Substitutions in a helical minibinder against a Lysobacter STAS/SEC14 domain-containing protein

An arginine projects from a β-strand in the middle of the site examined here, on a STAS/SEC14 domain-containing protein from Lysobacter. A phenylalanine lies on the same strand, and helices bearing both hydrophobic and charged side chains lie to either side. The binder was an 85-residue miniprotein that approached this surface with two helices.

Target sequence: MDATWGHEDESPPESPPDDFGPVTMQWDRSIPGVLRVVIHGIGGDADAALRRWLYNFNMAREAGLRRILVVLELDGPQISEPRLARMIAAVASTDVGEFRVAIVQTRIERQNNDELGVLIAIEHGITARVFPDERSALVWLHYGER

Starting binder sequence: MRRRGMSRAEIREEIEELREEAAKLEAQIKEVRIEIHALFEALEAAGGDDEEIEEQIKGLRKILRDLYKRPIAVWREIEELLEEL

Computed backbone of the complex, before any changes:
């Protein structure tokens, strides 16, 4: 059905709920027990990043999955530490304590910002780690502590 | 690593030592997280603006940065040794 959408009375559209920034996300469920997502594009927007994280946690939850592998292929500016902290606090306020999250960052010059985000997430009790490649991420997803 | 030429008993001993190392590392990460959490509670009680508490948190974050990657390497080494048995 290619009918044109109109506004609905179900909820007011005060902001676009699916604005993920100038990125594409490709999901792959071929790895047993893991939601794999590859994110391409331009990062640096903490609000868009928050929406992507909440979307992916919800997708995993709906699929009965508790292990997420996120492969980052983003360009653009770093998210500042204060904005990163606010974003991760918002993620932590949702029901994510049973998740195990591996982030793959192959670009060494971008690893520091991802590591900062993971360290903040660990502080909030989120089980997360950054890896240089998918193999090491999968080893940790399967064998790391619960 | 001592893969070639090790007896099975030597391999099993090495695996057990590595498992103990991984457990220690994970316990250390947990302890640092708990301490950071306690400092965040103290910071909130102080009104959210205390330079000494903030510096203590920064110090623990550096320790956490050194720790959090180390168990992965240990588990990979255990996995490699298990394949020798």
């Amino acid at each position: 059905m290619d009918a044109t959408w109109g506004h609905e009375d179900e909820s007011p559209p005060e902001s676009p709920p699916d604005d993920f920034g100038p990125v594409t996300m490709q999901w792959d469920r071929s790895i047993p027990g893991v939601l794999r997502v590859v994110i391409h594009g331009i990062g640096g927007d903490a609000d868009a990043a928050l929406r992507r994280w909440l979307y992916n946690f919800n997708m995993a939850r709906e699929a009965g999955l508790r292990r997420i592998l996120v492969v980052l292929e983003l360009d653009g500016p770093q998210i500042s530490e204060p904005r990163l902290a606010r974003m991760i606090a918002a993620v932590a306020s949702t029901d994510v304590g049973e998740f195990r999250v591996a982030i793959v960052q192959t670009r060494i010059e971008r690893q520091n910002n991802d590591e900062l985000g993971v360290l903040i997430a660990i502080e909030h009790g989120i089980t997360a780690r950054v890896f240089p490649d998918e193999r090491s991420a999968l080893v940790w997803l399967h064998y790391g502590e619960r | 690593m001592r893969r070639r030429g090790m007896s099975r008993a030597e391999i099993r001993e090495e695996i057990e030592e590595l498992r103990e190392e991984a457990a220690k590392l994970e316990a250390q990460i947990k302890e640092v997280r708990i301490e950071i959490h306690a400092l965040f509670e103290a910071l909130e009680a102080a009104g959210g603006d205390d330079e000494e508490i903030e510096e203590q948190i920064k110090g623990l974050r550096k320790i956490l940065r050194d720790l959090y990657k180390r168990p992965i390497a240990v588990w990979r080494e255990i996995e490699e040794l298990l394949e020798e048995l």

All structures and all effects on binding were computed by structure prediction, and none was measured. Each variant was made from the baseline, the best design up to that point, and compared with it. Residues numbered above 100 belong to the target, and the others to the binder unless stated otherwise.

1. The variant p.Glu16Arg/p.Trp75Glu came out far behind in the prediction and could not be placed reliably on the target. Glu16, in the first helix, had made no consistent contact, whereas Trp75, in the second, had rested against target Tyr143. Exchanging a broad aromatic ring for a carboxylate was the likelier cause, although the two substitutions were not separated.

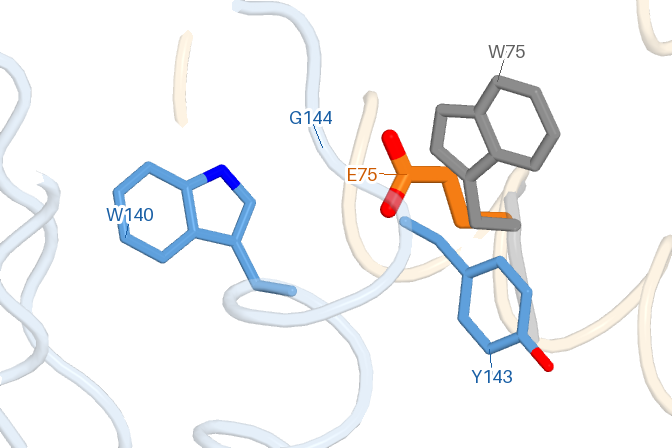
The p.Trp75Glu substitution, superposed on the baseline pose near target Trp140, Tyr143 and Gly144, with the old side chain gray, the new one orange and target residues blue, as in all close-ups. Dashes in these pictures mark polar contacts in a single prediction; the text follows the consensus of the predictions, so the two can differ.

2. With p.Phe40Tyr/p.Leu64Phe, predicted affinity decreased sharply and the binding mode became uncertain. Phe40 had only grazed target Glu123, but Leu64 had fitted against Leu119 and Ile122, a hydrophobic patch on a target helix. Phenylalanine is also hydrophobic, yet its rigid ring may have suited that patch less well than leucine's branched tip.

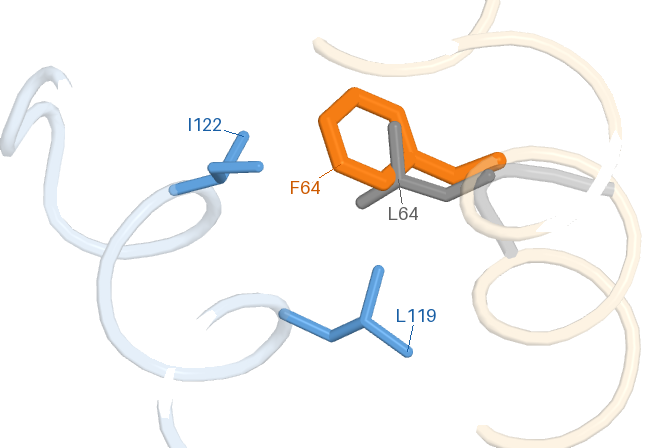
The p.Leu64Phe substitution, superposed on the baseline pose beside target Leu119 and Ile122.

3. The combination p.Ile36Val/p.Arg61Asn was predicted to be deleterious, and no dependable complex emerged. Both original residues had lain against target Glu123, one from each binder helix, and Arg61 had formed a salt bridge with it. Valine has less reach than isoleucine, and asparagine is short and uncharged, so both may have loosened the hold on this glutamate.

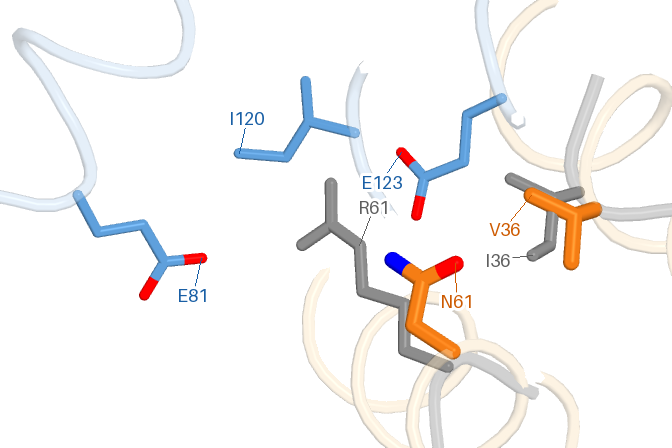
The p.Arg61Asn and p.Ile36Val substitutions, superposed on the baseline pose with target Glu81, Ile120 and Glu123.

4. A much weaker binder was expected from p.Lys69Ala/p.Arg76His, whose position on the target was left in doubt. Lys69 had packed against target Glu115 and paired with its charge, which alanine cannot do. Arg76 had merely brushed Ser136. Since histidine is mostly neutral, the variant also gave up positive charge at both positions, facing a site with several acidic residues.

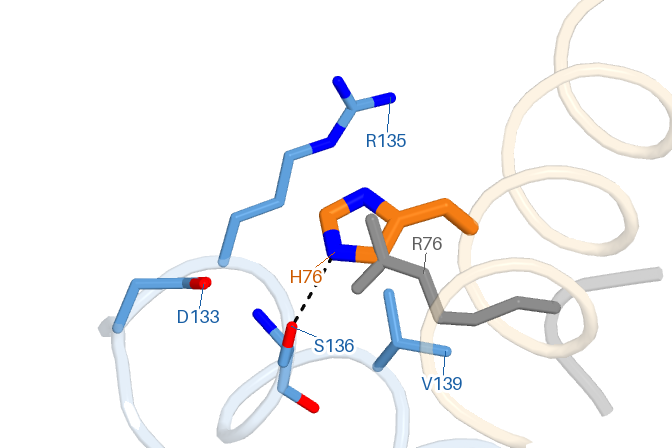
The p.Arg76His substitution near target Asp133, Arg135, Ser136 and Val139.

5. Predicted affinity decreased for p.Glu26Tyr/p.Arg33Gly, and the model settled on no convincing arrangement. Glu26 had formed a salt bridge with the strand arginine, target Arg129, despite lying near the like charge of Glu145. Arg33 had stretched over Ile122, Glu123 and Gly125. Tyrosine could not replace the ion pair, and glycine removed a side chain while probably destabilizing the first helix.

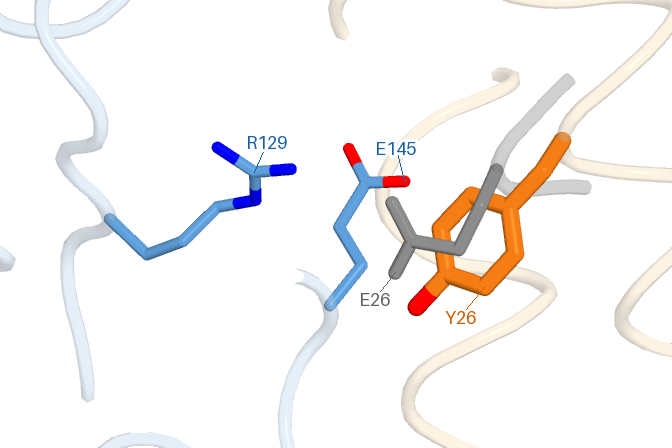
The p.Glu26Tyr substitution, superposed on the baseline pose with target Arg129 and Glu145.

6. The variant p.Arg65Asn/p.Tyr68Asp fell far behind in the prediction, with no credible docking. Tyr68 had occupied the center of the interface, touching target Glu115, Val118, Leu119, Ile122 and Arg129 and hydrogen bonding to Glu115. Arg65 had also covered Leu119. Short polar replacements would be expected to leave this hydrophobic surface bare, and aspartate would bring a negative charge toward Glu115.

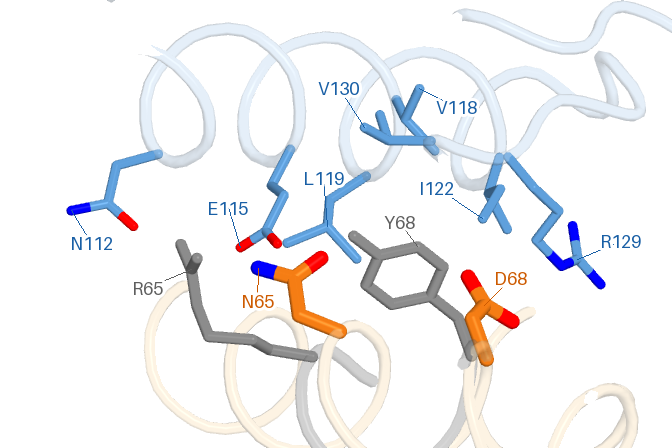
The p.Tyr68Asp and p.Arg65Asn substitutions, superposed on the baseline pose with target Asn112, Glu115, Val118, Leu119, Ile122, Arg129 and Val130.

7. The pair p.Arg61Lys/p.Lys69Asn was predicted to be strongly deleterious and gave no trustworthy pose. The original residues had formed salt bridges with target Glu123 and Glu115, respectively. Lysine kept the charge at position 61, though without arginine's broad hydrogen-bonding group, while asparagine removed it at 69. The result resembled variant 4, which also lost Lys69, but neither isolated that loss.

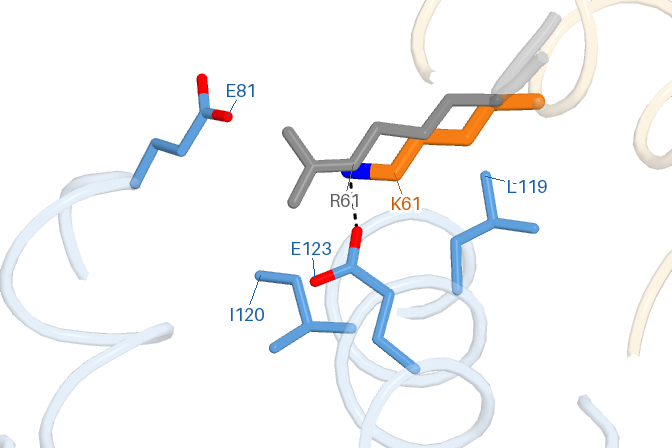
The p.Arg61Lys substitution with target Glu81, Leu119, Ile120 and Glu123.

8. For p.Glu26Lys/p.Arg33Pro, predicted affinity dropped steeply and the complex was poorly defined. Lysine put a positive charge where Glu26 had paired with target Arg129. Proline removed the side chain that had reached the end of the target helix at Ile122 and Glu123, and, lacking a backbone NH, it probably disturbed the binder's first helix as well.

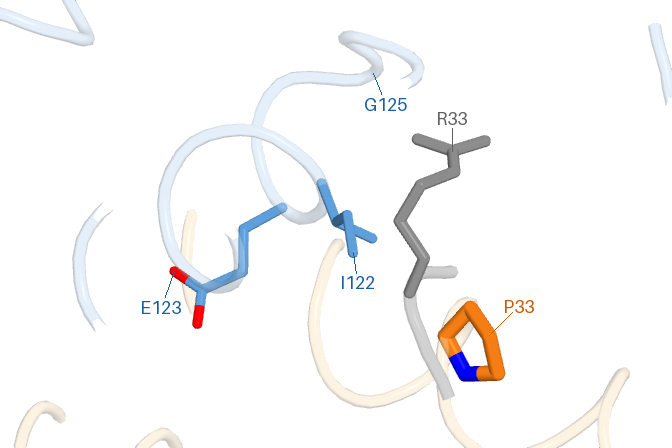
The p.Arg33Pro substitution, superposed on the baseline pose near target Ile122, Glu123 and Gly125.

9. The variant p.Leu64Glu/p.Ile72Met was expected to be a far weaker binder, and its placement was unreliable. Leu64 had covered target Leu119 and Ile122, and Ile72 had sat on Phe131. Methionine at least preserved nonpolar character. Glutamate seemed the harsher change, since it would set a charge against a hydrophobic patch next to the acidic Glu123.

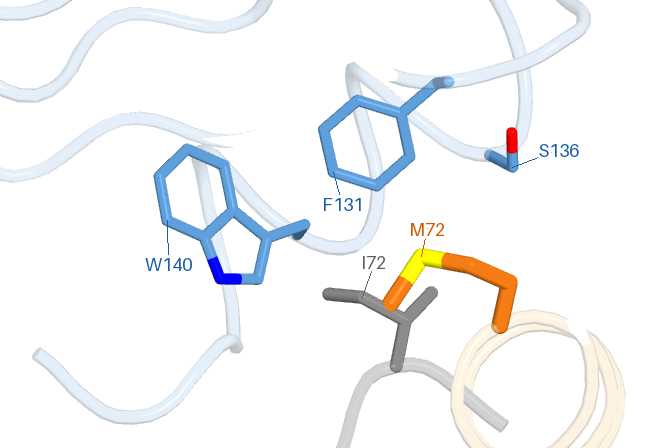
The p.Ile72Met substitution with target Phe131, Ser136 and Trp140.

10. With p.Phe40Val/p.Glu79Ala, predicted affinity increased greatly, and this variant became the baseline. Glu79 had scarcely reached target Val139, whereas Ala79 nestled against Arg135, Ser136 and Val139. Binder Glu83 gained contact with Arg135, while Lys69 ceased to pack against Glu115. A small, helix-favoring side chain plausibly let the second helix settle closer to the target. Val40 made no consistent contact, though an indirect contribution could not be excluded.

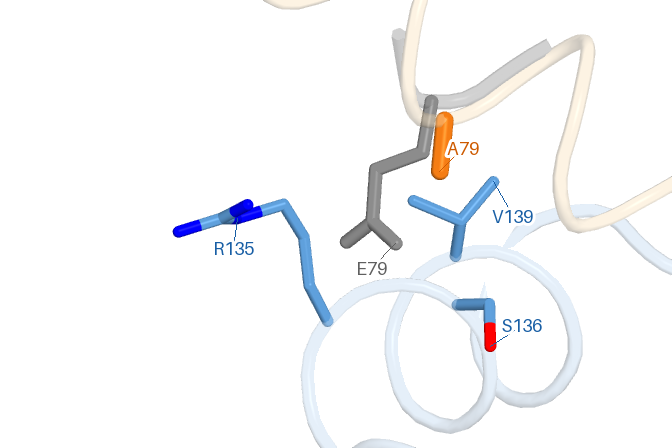
The p.Glu79Ala substitution with target Arg135, Ser136 and Val139, the earlier binder superposed on the variant's pose.

11. The combination p.Ile72Val/p.Arg76Ile was predicted to be neutral and was not retained. Valine kept the contacts that Ile72 now made with target Arg129 and Phe131. Ile76 lay against Pro132 and Ser136 as the arginine had, but lost its salt bridge with Asp133, and Lys69 returned to Glu115. The Asp133 ion pair thus appeared dispensable, at least where packing was preserved.

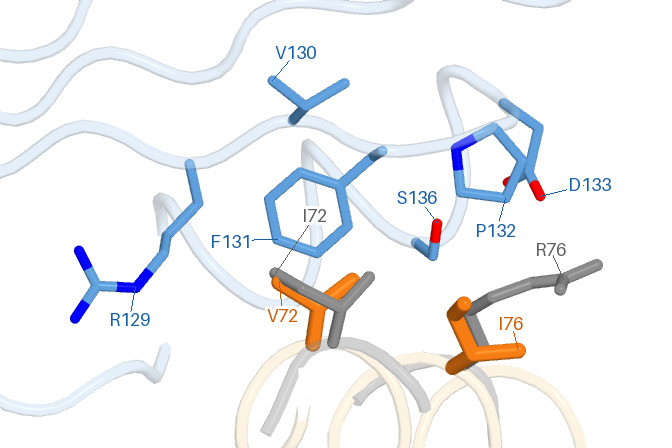
The p.Ile72Val and p.Arg76Ile substitutions with target Arg129, Val130, Phe131, Pro132, Asp133 and Ser136.

12. The variant p.Glu26Trp/p.Arg65Asn came out far behind in the prediction, without a well-determined pose. Tryptophan offered bulk but no charge in place of the salt bridge to target Arg129. Asparagine was probably too short to cover Leu119 as the long stem of Arg65 had. Either loss could have accounted for the result.

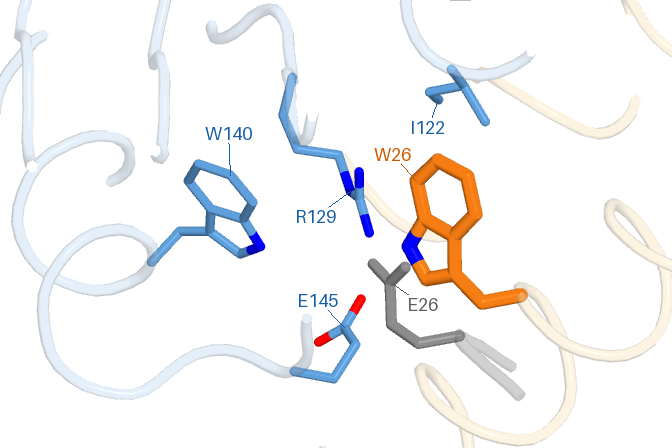
The p.Glu26Trp substitution with target Ile122, Arg129, Trp140 and Glu145.

13. A large decrease in predicted affinity followed p.Leu64Phe/p.Leu82Lys. Phe64 still touched target Leu119 and Ile122, but its neighbors rearranged. Arg65 and Tyr68 left Leu119, Tyr68 met Val130, and the packing of Arg61 moved from Glu123 to Leu119. Meanwhile Lys82 gave up leucine's contact with Val139 and only skimmed Tyr143. Crowding by the ring would fit variant 2 as well, but the lost hydrophobic contact at 82 may have mattered too.

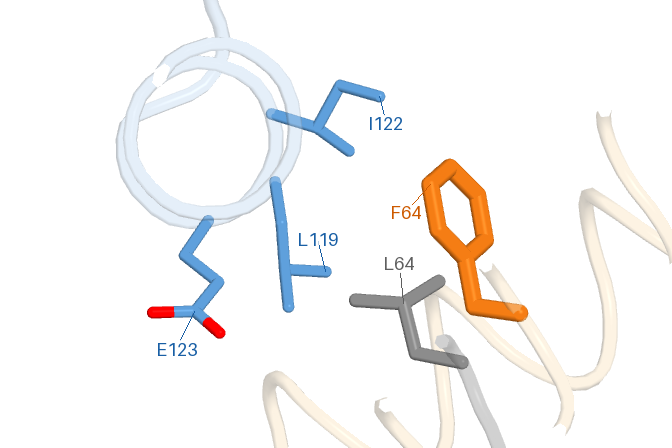
The p.Leu64Phe substitution with target Leu119, Ile122 and Glu123.

14. The pair p.Tyr68Arg/p.Arg76His was predicted to be highly deleterious, and the binder found no assured position. In this baseline, Tyr68 packed among target Val118, Leu119, Ile122 and their neighbors and hydrogen bonded to the backbone of Val130. Arginine would be a poor substitute for the ring and would bring a like charge near Arg129. Histidine also put at risk the contacts of Arg76 with Pro132, Asp133 and Ser136.

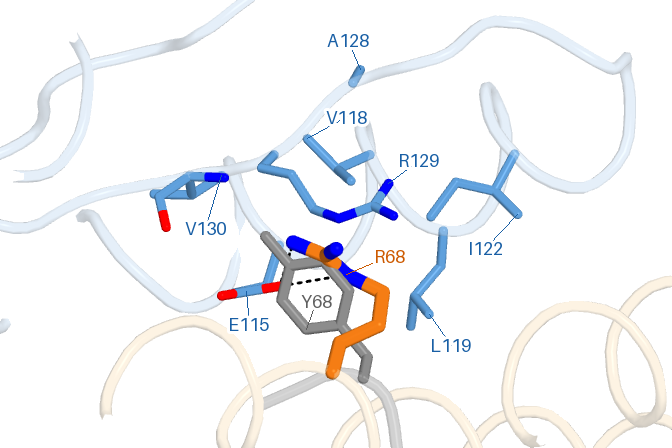
The p.Tyr68Arg substitution with target Glu115, Val118, Leu119, Ile122, Ala128, Arg129 and Val130.

15. The variant p.Arg76His/p.Ala79Glu was expected to bind much more weakly. The restored Glu79 formed a salt bridge with target Arg135 and touched Val139, but lost Ser136. His76 hardly reached Pro132 and Ser136 and no longer paired with Asp133. Elsewhere, Ile72 left Arg129 and Glu26 gained a hydrogen bond to Trp140. The new polar contacts apparently did not repay the looser packing, consistent with a preference for alanine at 79, although His76 may have shared the blame.

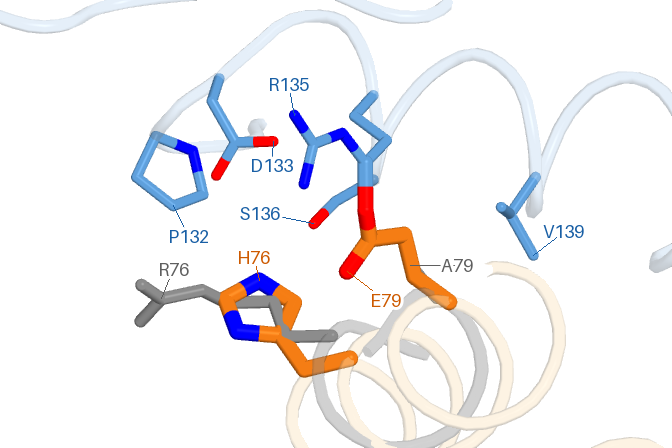
The p.Ala79Glu and p.Arg76His substitutions with target Pro132, Asp133, Arg135, Ser136 and Val139.

16. The variant p.Pro71Asn/p.Ile72Val came out ahead in the prediction and was carried forward as the baseline. Pro71 had made no lasting contact, whereas Asn71 hydrogen bonded to target Arg129. Val72 kept Phe131 but no longer touched Arg129. Arg33 gained hydrogen bonds to the backbone of Ile122 and Glu123, and Lys69 packed against Glu115 again, while Arg76 let go of Asp133 and Ser136. Since Val72 had been part of a neutral variant, Asn71 was the likelier source of the gain, through its hydrogen bond or the removal of a proline from the helix.

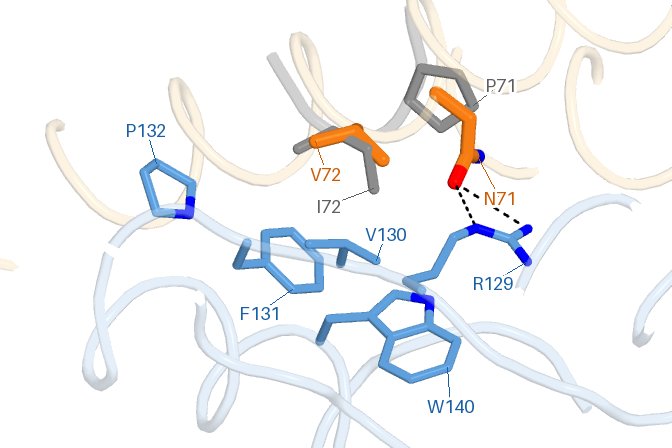
The p.Ile72Val and p.Pro71Asn substitutions with target Arg129, Val130, Phe131, Pro132 and Trp140.

17. Predicted affinity decreased with p.Glu26Val/p.Val72Tyr. Val26 still touched target Glu145 but could not form the salt bridge with Arg129. Tyr72 extended across Phe131 to Pro132, while Trp75 left Phe131 and, like Asn71, hydrogen bonded to Glu145. Leu64 lost its packing against Leu119, as did Lys69 against Glu115. The larger ring may have displaced the helix, compounding the loss of the ion pair.

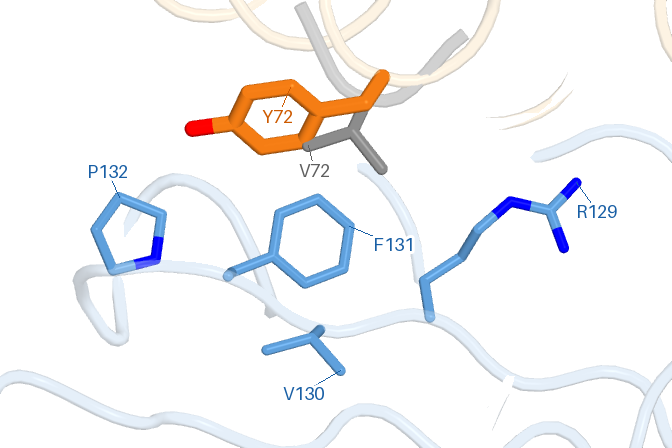
The p.Val72Tyr substitution with target Arg129, Val130, Phe131 and Pro132.

18. The combination p.Lys24Glu/p.Glu26Asp left predicted affinity essentially unchanged, and the baseline stood. Position 24 had no consistent target contact with either charge. Asp26 preserved both the salt bridge with target Arg129 and the contact with Glu145, suggesting that a carboxylate mattered more here than the exact length of the side chain.

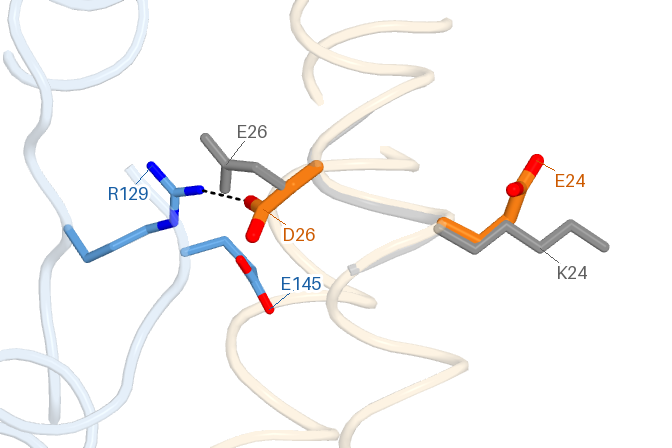
The p.Glu26Asp and p.Lys24Glu substitutions with target Arg129 and Glu145.

The best design overall was variant 16, which carried p.Phe40Val/p.Pro71Asn/p.Ile72Val/p.Glu79Ala relative to the start. It was expected to be a much stronger binder than the starting design, and its interface was modelled with confidence.

Final binder sequence: MRRRGMSRAEIREEIEELREEAAKLEAQIKEVRIEIHALVEALEAAGGDDEEIEEQIKGLRKILRDLYKRNVAVWREIAELLEEL

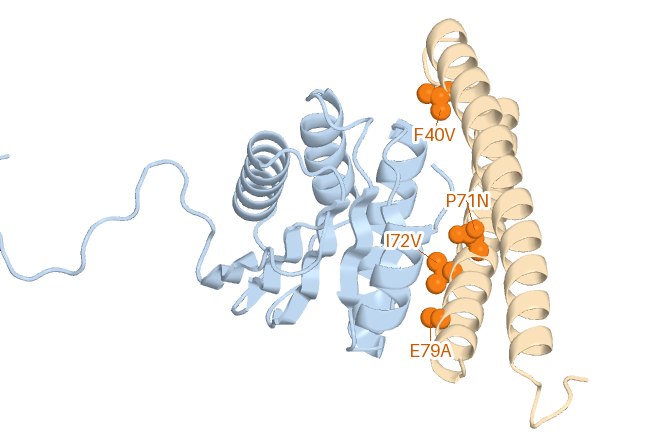
The whole final complex, with the target pale blue, the binder pale orange and the side chains that differ from the start as orange spheres.

Because substitutions were always paired, preferences at single positions remained inferences. The predictions favored a hydrophobic core along the binder's second helix. Tyr68 lay against target Val118, Leu119 and Ile122 and bonded to the Val130 backbone, with Leu64 beside it on Leu119. Valine or isoleucine at 72 suited Phe131, and Trp75 spread over Phe131, Val139, Trp140 and Tyr143. Farther along, a small Ala79 sat against Ser136 and Val139, and Leu82 also covered Val139.

Around this core, the predictions favored complementary polar groups. Target Arg129 was best met by glutamate or aspartate at 26 and asparagine at 71. Arg33 and Arg61 engaged Glu123, Arg65 and Lys69 paired with Glu115, and Glu83 paired with Arg135. Position 76 accepted arginine or isoleucine against Pro132. The changes to avoid, by the same predictions, were charged residues at 64, 68, 75 or 82, aromatic rings at 64 or 72, histidine at 76, glutamate at 79, glycine or proline at 33, and loss of the acid at 26 or of the long basic side chains facing the target's glutamates.